# Side-chain swaps in a minibinder against UPF0102 protein HY375_02725

The target was UPF0102 protein HY375_02725 from a Berkelbacteria bacterium, or possibly one domain of it. Its site spanned several strands, their adjoining loops and the edge of a helix. All structures and outcomes here were computed, and none was confirmed by experiment.

Target sequence: MARHLDLGRSGEDRAAKYLQSIGYRIIERNKRYPLGEIDIVAKDGSSLVLVEVKAGRTGKYGYAFERVGTQKKQKLRNLARRFSQEHPKAVHRIDLINVDSATDEVLHIPNAVQSF

Starting binder, 91 residues: SLKIRKKQLEKTKKKAKKALKKGIKPAKKAVKAIKKVLAAKDLKKASKKMLKSLMKNGFPAPSSAYKSEQDKLLVQPLQADFIFTLIEIQQ

The two are predicted to dock like this:
Amino acid sequence: MARHLDLGRSGEDRAAKYLQSIGYRIIERNKRYPLGEIDIVAKDGSSLVLVEVKAGRTGKYGYAFERVGTQKKQKLRNLARRFSQEHPKAVHRIDLINVDSATDEVLHIPNAVQSF
Amino acid sequence: SLKIRKKQLEKTKKKAKKALKKGIKPAKKAVKAIKKVLAAKDLKKASKKMLKSLMKNGFPAPSSAYKSEQDKLLVQPLQADFIFTLIEIQQ
């Protein structure tokens, strides 16, 4: 029962479809490293983009989507750096996508975490 | 504090205005939206209304609206900071 309603996986699928609909090409999903997981890696033209996906049933944009704290920013930067070591091109930017699990509405915030 | 949030909006508005003077058209919508929120009597109410409006009006701007990657790198962080600040005002 609960396995058929994986809200986290469903939100990620919706995010991937959204990105494709605006011209991004999906490179990889659910890439795991010891320090964490990259939800989606995509190309936006020549830019390689790490995409963090948040999904929830809050019904409220602000609650699922907070300004990324210092620890989370550093984790995302480290994941971007780790992925860049294994690939010909470095990650250029980190985006956030929030998916409202009740309505499937997508909020895409490009360059939400500067990758320095 | 709402005072800190207003300062954040003012700082973002200044940066967005600079991008607009450089001819980066997507910055125009950000300048207009920030001005509208800053002009409101009730910052929380205005910010909530603005978040709903942005969802319906193609903000943040898509990649196709930019002439170059450099322009995107200048403006996309400003759009992100604005959205996060609106969210933080609700809290």
């Amino acid at each position: 029962m609960a396995r058929h309603l994986d809200l986290g996986r469903s939100g990620e699928d919706r995010a991937a479809k959204y990105l494709q609909s605006i011209g991004y090409r999906i490179i990889e999903r659910n890439k795991r490293y010891p320090l964490g997981e990259i939800d989606i890696v995509a190309k936006d033209g020549s830019s390689l983009v790490l995409v963090e996906v948040k999904a929830g049933r809050t019904g409220k944009y602000g609650y699922a989507f907070e300004r990324v704290g210092t620890q989370k920013k550093q984790k995302l930067r480290n994941l971007a750096r780790r992925f860049s070591q294994e690939h010909p091109k470095a990650v250029h930017r980190i985006d956030l996508i929030n998916v409202d699990s009740a309505t499937d509405e997508v909020l895409h915030i490009p360059n939400a975490v500067q990758s320095f | 504090s709402l005072k800190i949030r207003k300062k954040q909006l003012e700082k973002t508005k200044k940066k967005a205005k600079k991008a607009l003077k450089k001819g980066i058209k997507p910055a125009k919508k950000a300048v207009k939206a920030i001005k509208k929120v800053l002009a409101a009597k009730d910052l929380k109410k205005a910010s909530k209304k603005m978040l709903k409006s942005l969802m319906k009006n193609g903000f943040p701007a898509p990649s196709s609206a930019y002439k170059s990657e450099q322009d995107k790198l200048l403006v996309q962080p400003l759009q992100a900071d604005f959205i996060f600040t609106l969210i933080e005002i609700q809290q």

The binder met this site mainly through helix 4, with further contacts from helix 3 and the loop between them. Each candidate was made from the best design so far and compared with it.

## 1. I87->M

Versus the starting design, the I87->M variant was probably the stronger binder. In helix 4, I87 had rested against target F65, whereas methionine also reached target Y63 and L107. Its longer, flexible side chain plausibly covered more of this hydrophobic patch. Binder M55 also gained contact with target E105, and the swap was carried forward.

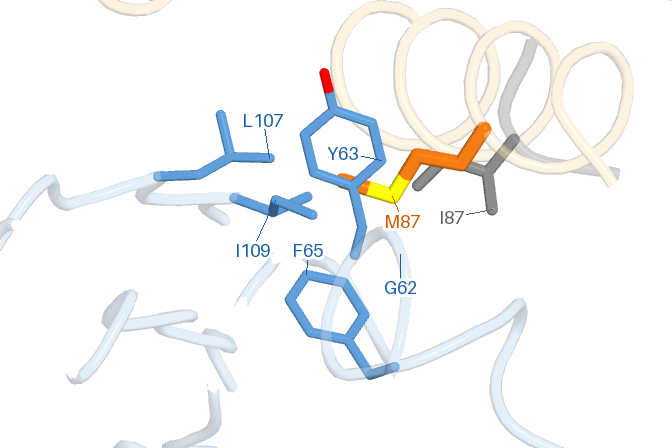
I87->M is shown with the old side chain in gray, the new one in orange and target residues, including Y63, F65 and L107, in blue. Throughout, dashed lines are the polar contacts of just the one model drawn; a bond that most other predictions lack is treated as absent in the text.

## 2. Q76->K, P77->Q, A80->S and F84->Y

With Q76->K, P77->Q, A80->S and F84->Y in helix 4, the binder was expected to bind less avidly than the best design so far. F84 had lain against target F65, E66, R67, L96, I109 and A112, but tyrosine kept only R67 and I109. Binder K76 brought a positive charge near target R93, while Q77 hydrogen-bonded to target N111 and Q114 and S80 made little contact. Reduced packing and charge repulsion may both have contributed, although no swap was isolated.

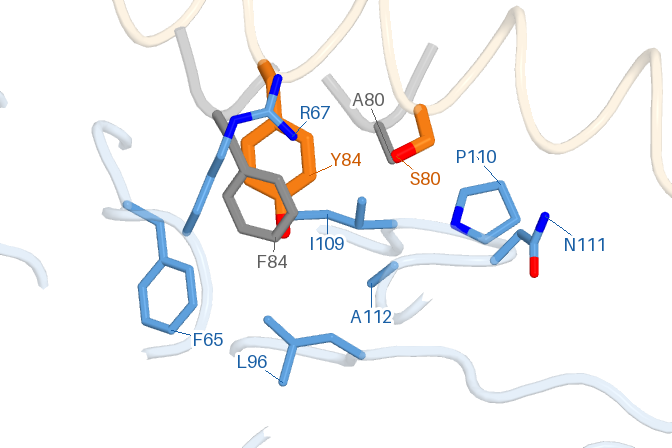
F84->Y and A80->S are shown with target F65, R67, L96, I109 and N111.

## 3. P77->L

P77->L presumably made the binder inferior to the best design so far. The helix 4 proline had touched target N111 and Q114, and leucine retained only Q114. Farther away, binder S63 lost its hydrogen bond to target D44 and binder P60 left target P110. Replacing the rigid proline may have altered how the helix and preceding loop sat.

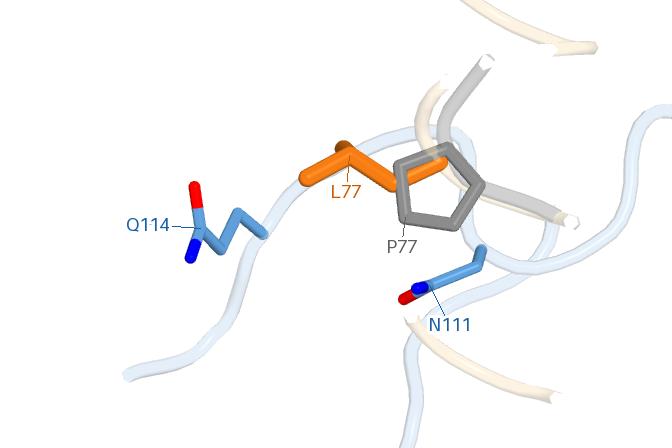
P77->L is shown with target N111 and Q114.

## 4. L73->Y

With L73->Y included, the binder was predicted to track the best design so far closely. Both leucine and tyrosine at this helix 4 position only grazed target N111, so the larger ring apparently found nothing to engage. The swap was not kept.

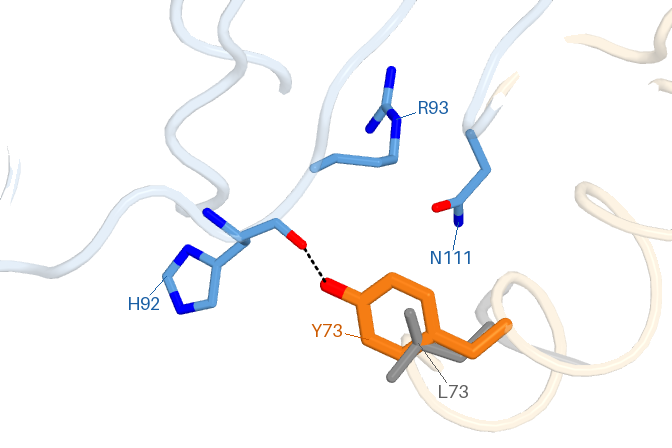
L73->Y is shown with target H92, R93 and N111.

## 5. L51->I, K72->E, D81->Q and F84->H

The form carrying L51->I, K72->E, D81->Q and F84->H performed far worse in prediction than the best design so far. It could not be placed reliably on the target, so its contacts were unknown. Previously, L51 in helix 3 had touched target Y63, while in helix 4, K72 and D81 had formed salt bridges with target D44 and R67, and F84 had packed broadly. A glutamate facing D44 could be repulsive, but the blame could not be apportioned.

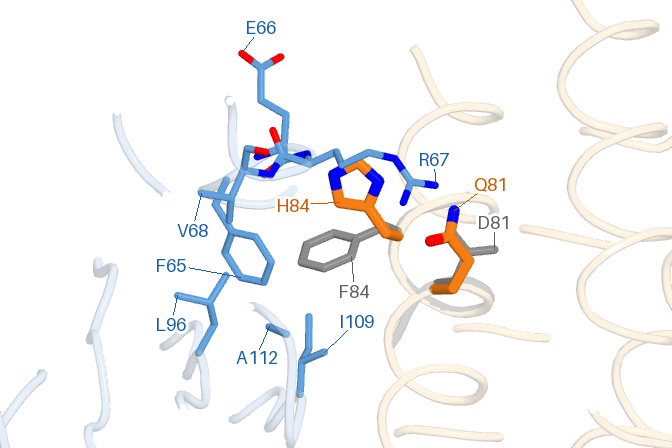
F84->H and D81->Q are shown, laid onto the earlier design's pose, with target F65, E66, R67 and I109.

## 6. K48->F

Versus the best design so far, the K48->F variant was probably an equally good binder. The helix 3 lysine had no lasting target contact, whereas phenylalanine leaned on target Y61. Binder K52 gained a salt bridge to target E105, but binder D81 and T85 lost their polar links to target R67. Gains and losses may have cancelled, and the candidate was set aside.

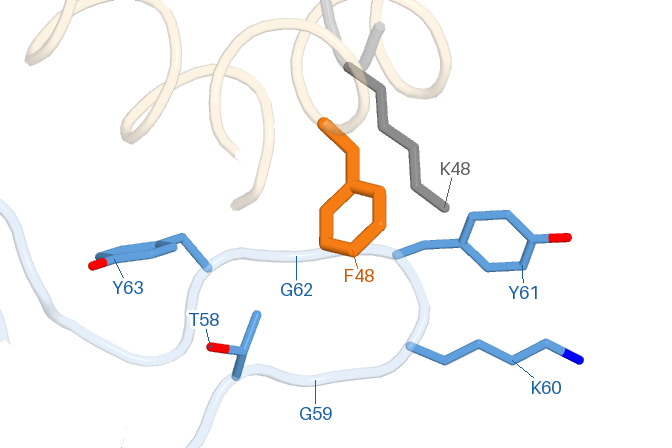
K48->F is shown with target K60, Y61 and Y63.

## 7. E88->K

The binder with E88->K was expected to bind about as avidly as the best design so far, and was not retained. The charge reversal in helix 4 removed a salt bridge to target R67, and lysine found no stable partner. Binder D81 also lost its bridge to R67. These ion pairs apparently contributed little, as is common near solvent.

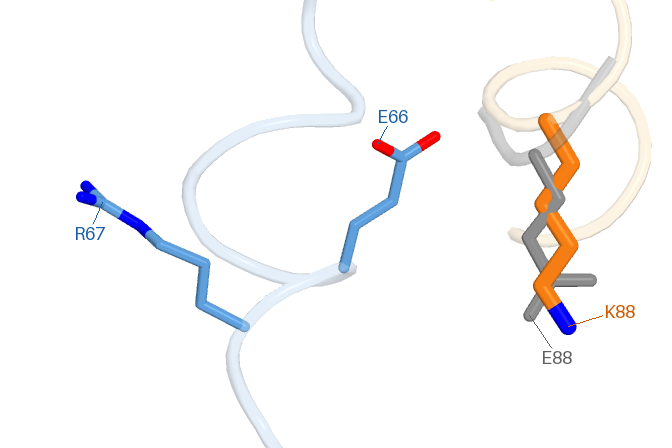
E88->K is shown with target E66 and R67.

## 8. S63->A

In modelled binding, S63->A left the binder inferior to the best design so far. The loop serine had hydrogen-bonded to target D44, which alanine, lacking a hydroxyl, merely brushed. Contacts with target E66 and R67 were also lost, but the same losses had been tolerated in candidate 7. The missing hydrogen bond was therefore the likelier cause.

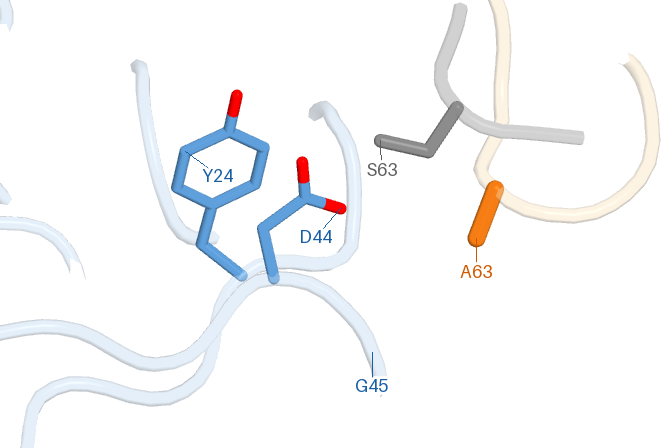
S63->A is shown with target Y24, D44 and G45.

## 9. E69->Q

With E69->Q included, the binder was predicted to underperform the best design so far. Both side chains hydrogen-bonded from helix 4 to target S47, so the contacts did not explain the result. The negative charge itself may have mattered.

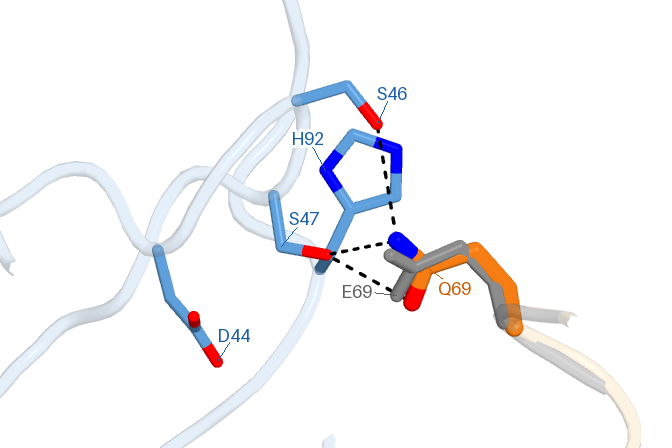
E69->Q is shown with target D44, S46, S47 and H92.

## 10. S63->K, Q76->N, A80->T and F84->L

The form with S63->K, Q76->N, A80->T and F84->L was computed to perform far worse than the best design so far. The pose shifted, and K63 in the binder's loop lost the bond to target D44. In helix 4, N76 and T80 hydrogen-bonded to the target backbone at P110 and A112, respectively, but L84 kept only target F65. Binder K72 and E69 also let go of target D44 and S47. Losing this polar cluster plausibly hurt, though no single swap could be blamed.

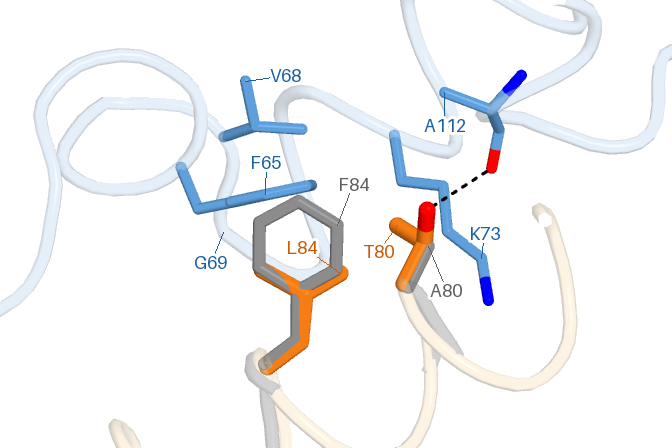
F84->L and A80->T are shown, with the old binder laid onto the new pose, beside target F65, V68 and A112.

## 11. K48->F, Q76->I, A80->S and F84->Q

Versus the best design so far, the variant with K48->F, Q76->I, A80->S and F84->Q was probably the stronger binder. In a shifted pose, F48, L51 and M55 of helix 3 gathered around target F65. In helix 4, I76 gave up glutamine's hydrogen bond to target N111 and lay against target R93 and P110. S80 hydrogen-bonded to the backbone of target P110 and N111, which alanine had only skimmed, while Q84 retained just target I109.

K48->F alone had been neutral, and A80->S had appeared in the weaker candidate 2, so the benefit may have depended on the combination. All four swaps were carried forward.

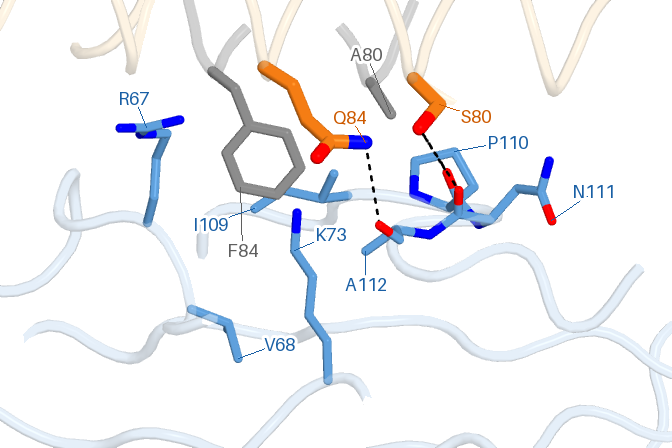
F84->Q and A80->S are shown with target R67, I109, P110 and N111.

## 12. G58->N

The binder with G58->N was expected to bind more avidly than the best design so far. The loop glycine had made no persistent contact. Asparagine touched target Y18 and H108 and hydrogen-bonded to the backbone of target V106 and H108, as suits an amide beside an exposed strand. Binder S63 also gained a bond to the backbone of target G45. These contacts, or simply a less flexible loop, may have helped, and the swap was kept.

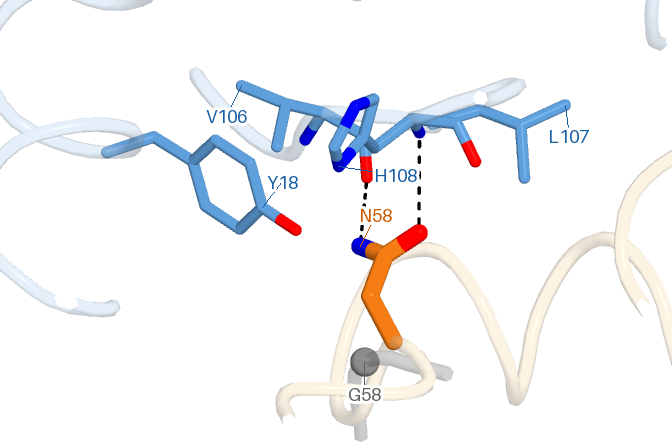
G58->N is shown with target Y18, V106 and H108.

## 13. L54->I

L54->I presumably left the binder on par with the best design so far. In helix 3, isoleucine settled against target L107, which leucine had scarcely reached. Binder N58, however, lost its hydrogen bonds to the target backbone, possibly offsetting the added packing. The swap was not adopted.

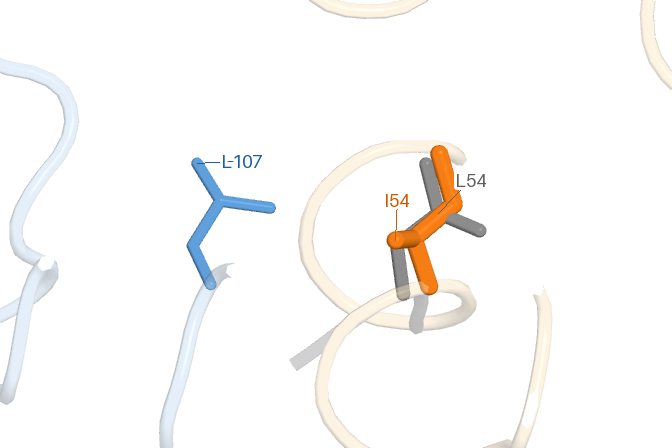
L54->I is shown with target L107.

## 14. I83->W

With I83->W included, the binder was predicted to underperform the best design so far by a wide margin. Both residues reached from helix 4 to target L107 and I109. However, binder M55 and K56 lost target E105, and binder N58 lost its bond to target V106. The bulky indole may have fitted poorly and displaced neighboring parts of the binder.

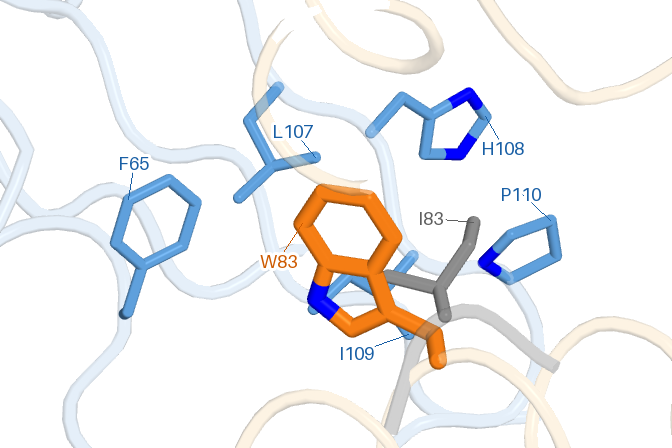
I83->W is shown with target F65, L107 and I109.

## 15. N58->K

The N58->K form performed on a par with the best design so far in prediction, and was not kept. Lysine gave up the bonds to target V106 and H108 and only lightly touched target S21 and I22. Meanwhile, binder S63 formed a backbone hydrogen bond with target I22, and binder P60 regained target P110. The loop apparently had another workable arrangement, so asparagine's bonds were not essential.

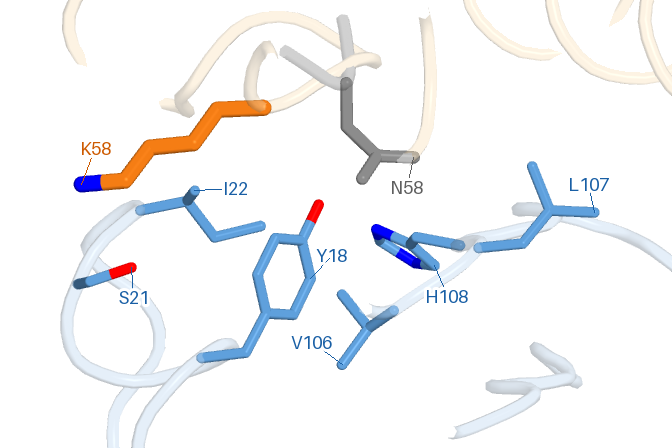
N58->K is shown with target Y18, S21, I22 and H108.

## 16. I83->T

Versus the best design so far, the I83->T variant was probably a much weaker binder. Threonine still met target L107 and I109, but with a smaller, partly polar side chain. Binder N58 also lost its backbone hydrogen bonds to the target, although candidates 13 and 15 had tolerated that. Together with the tryptophan result, this suggested that position 83 needed a closely fitting hydrophobic residue.

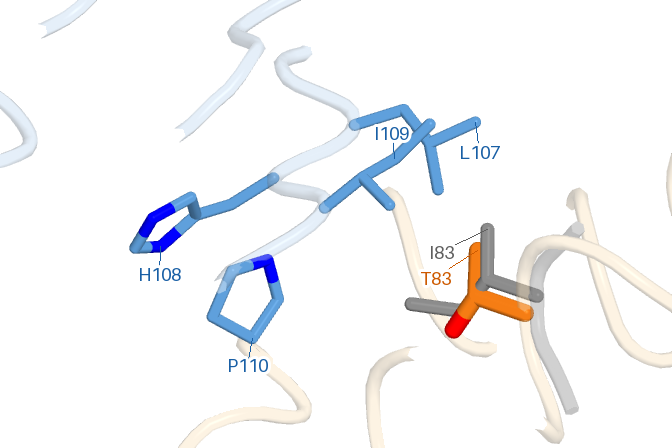
I83->T is shown with target L107, I109 and P110.

## What the predictions favored

The best design overall was candidate 12, which carried K48->F, G58->N, Q76->I, A80->S, F84->Q and I87->M. It had a confidently modelled interface and was predicted to bind far better than the starting design.

Final sequence: SLKIRKKQLEKTKKKAKKALKKGIKPAKKAVKAIKKVLAAKDLKKASFKMLKSLMKNNFPAPSSAYKSEQDKLLVIPLQSDFIQTLMEIQQ

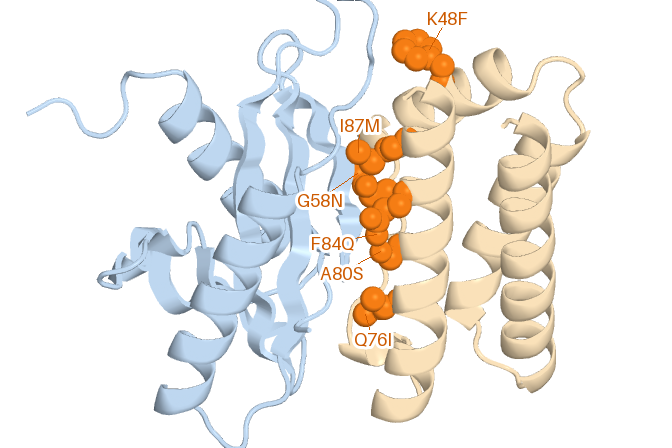
The whole final complex is shown with the target in pale blue, the binder in pale orange and side chains that differ from the start as orange spheres.

The predictions favored hydrophobic coverage of target F65, L107 and I109 by binder L51, M55, I83 and M87, with flexible methionine preferred at 87. They also favored a polar anchor around target D44, supplied by the binder's S63 hydroxyl and positively charged K72, with glutamate nearby at 69. Binder I76, S80 and Q84 suited the stretch from target I109 to N111, but were supported only as a group with F48. At binder position 58, asparagine improved on glycine, and lysine did about as well.

In the earlier pose, neither an aromatic ring at binder position 73 nor the salt bridges to target R67 mattered much. The changes to avoid were a bulky or small polar residue at binder position 83, loss of the hydroxyl at 63, neutralization of E69 and leucine in place of P77.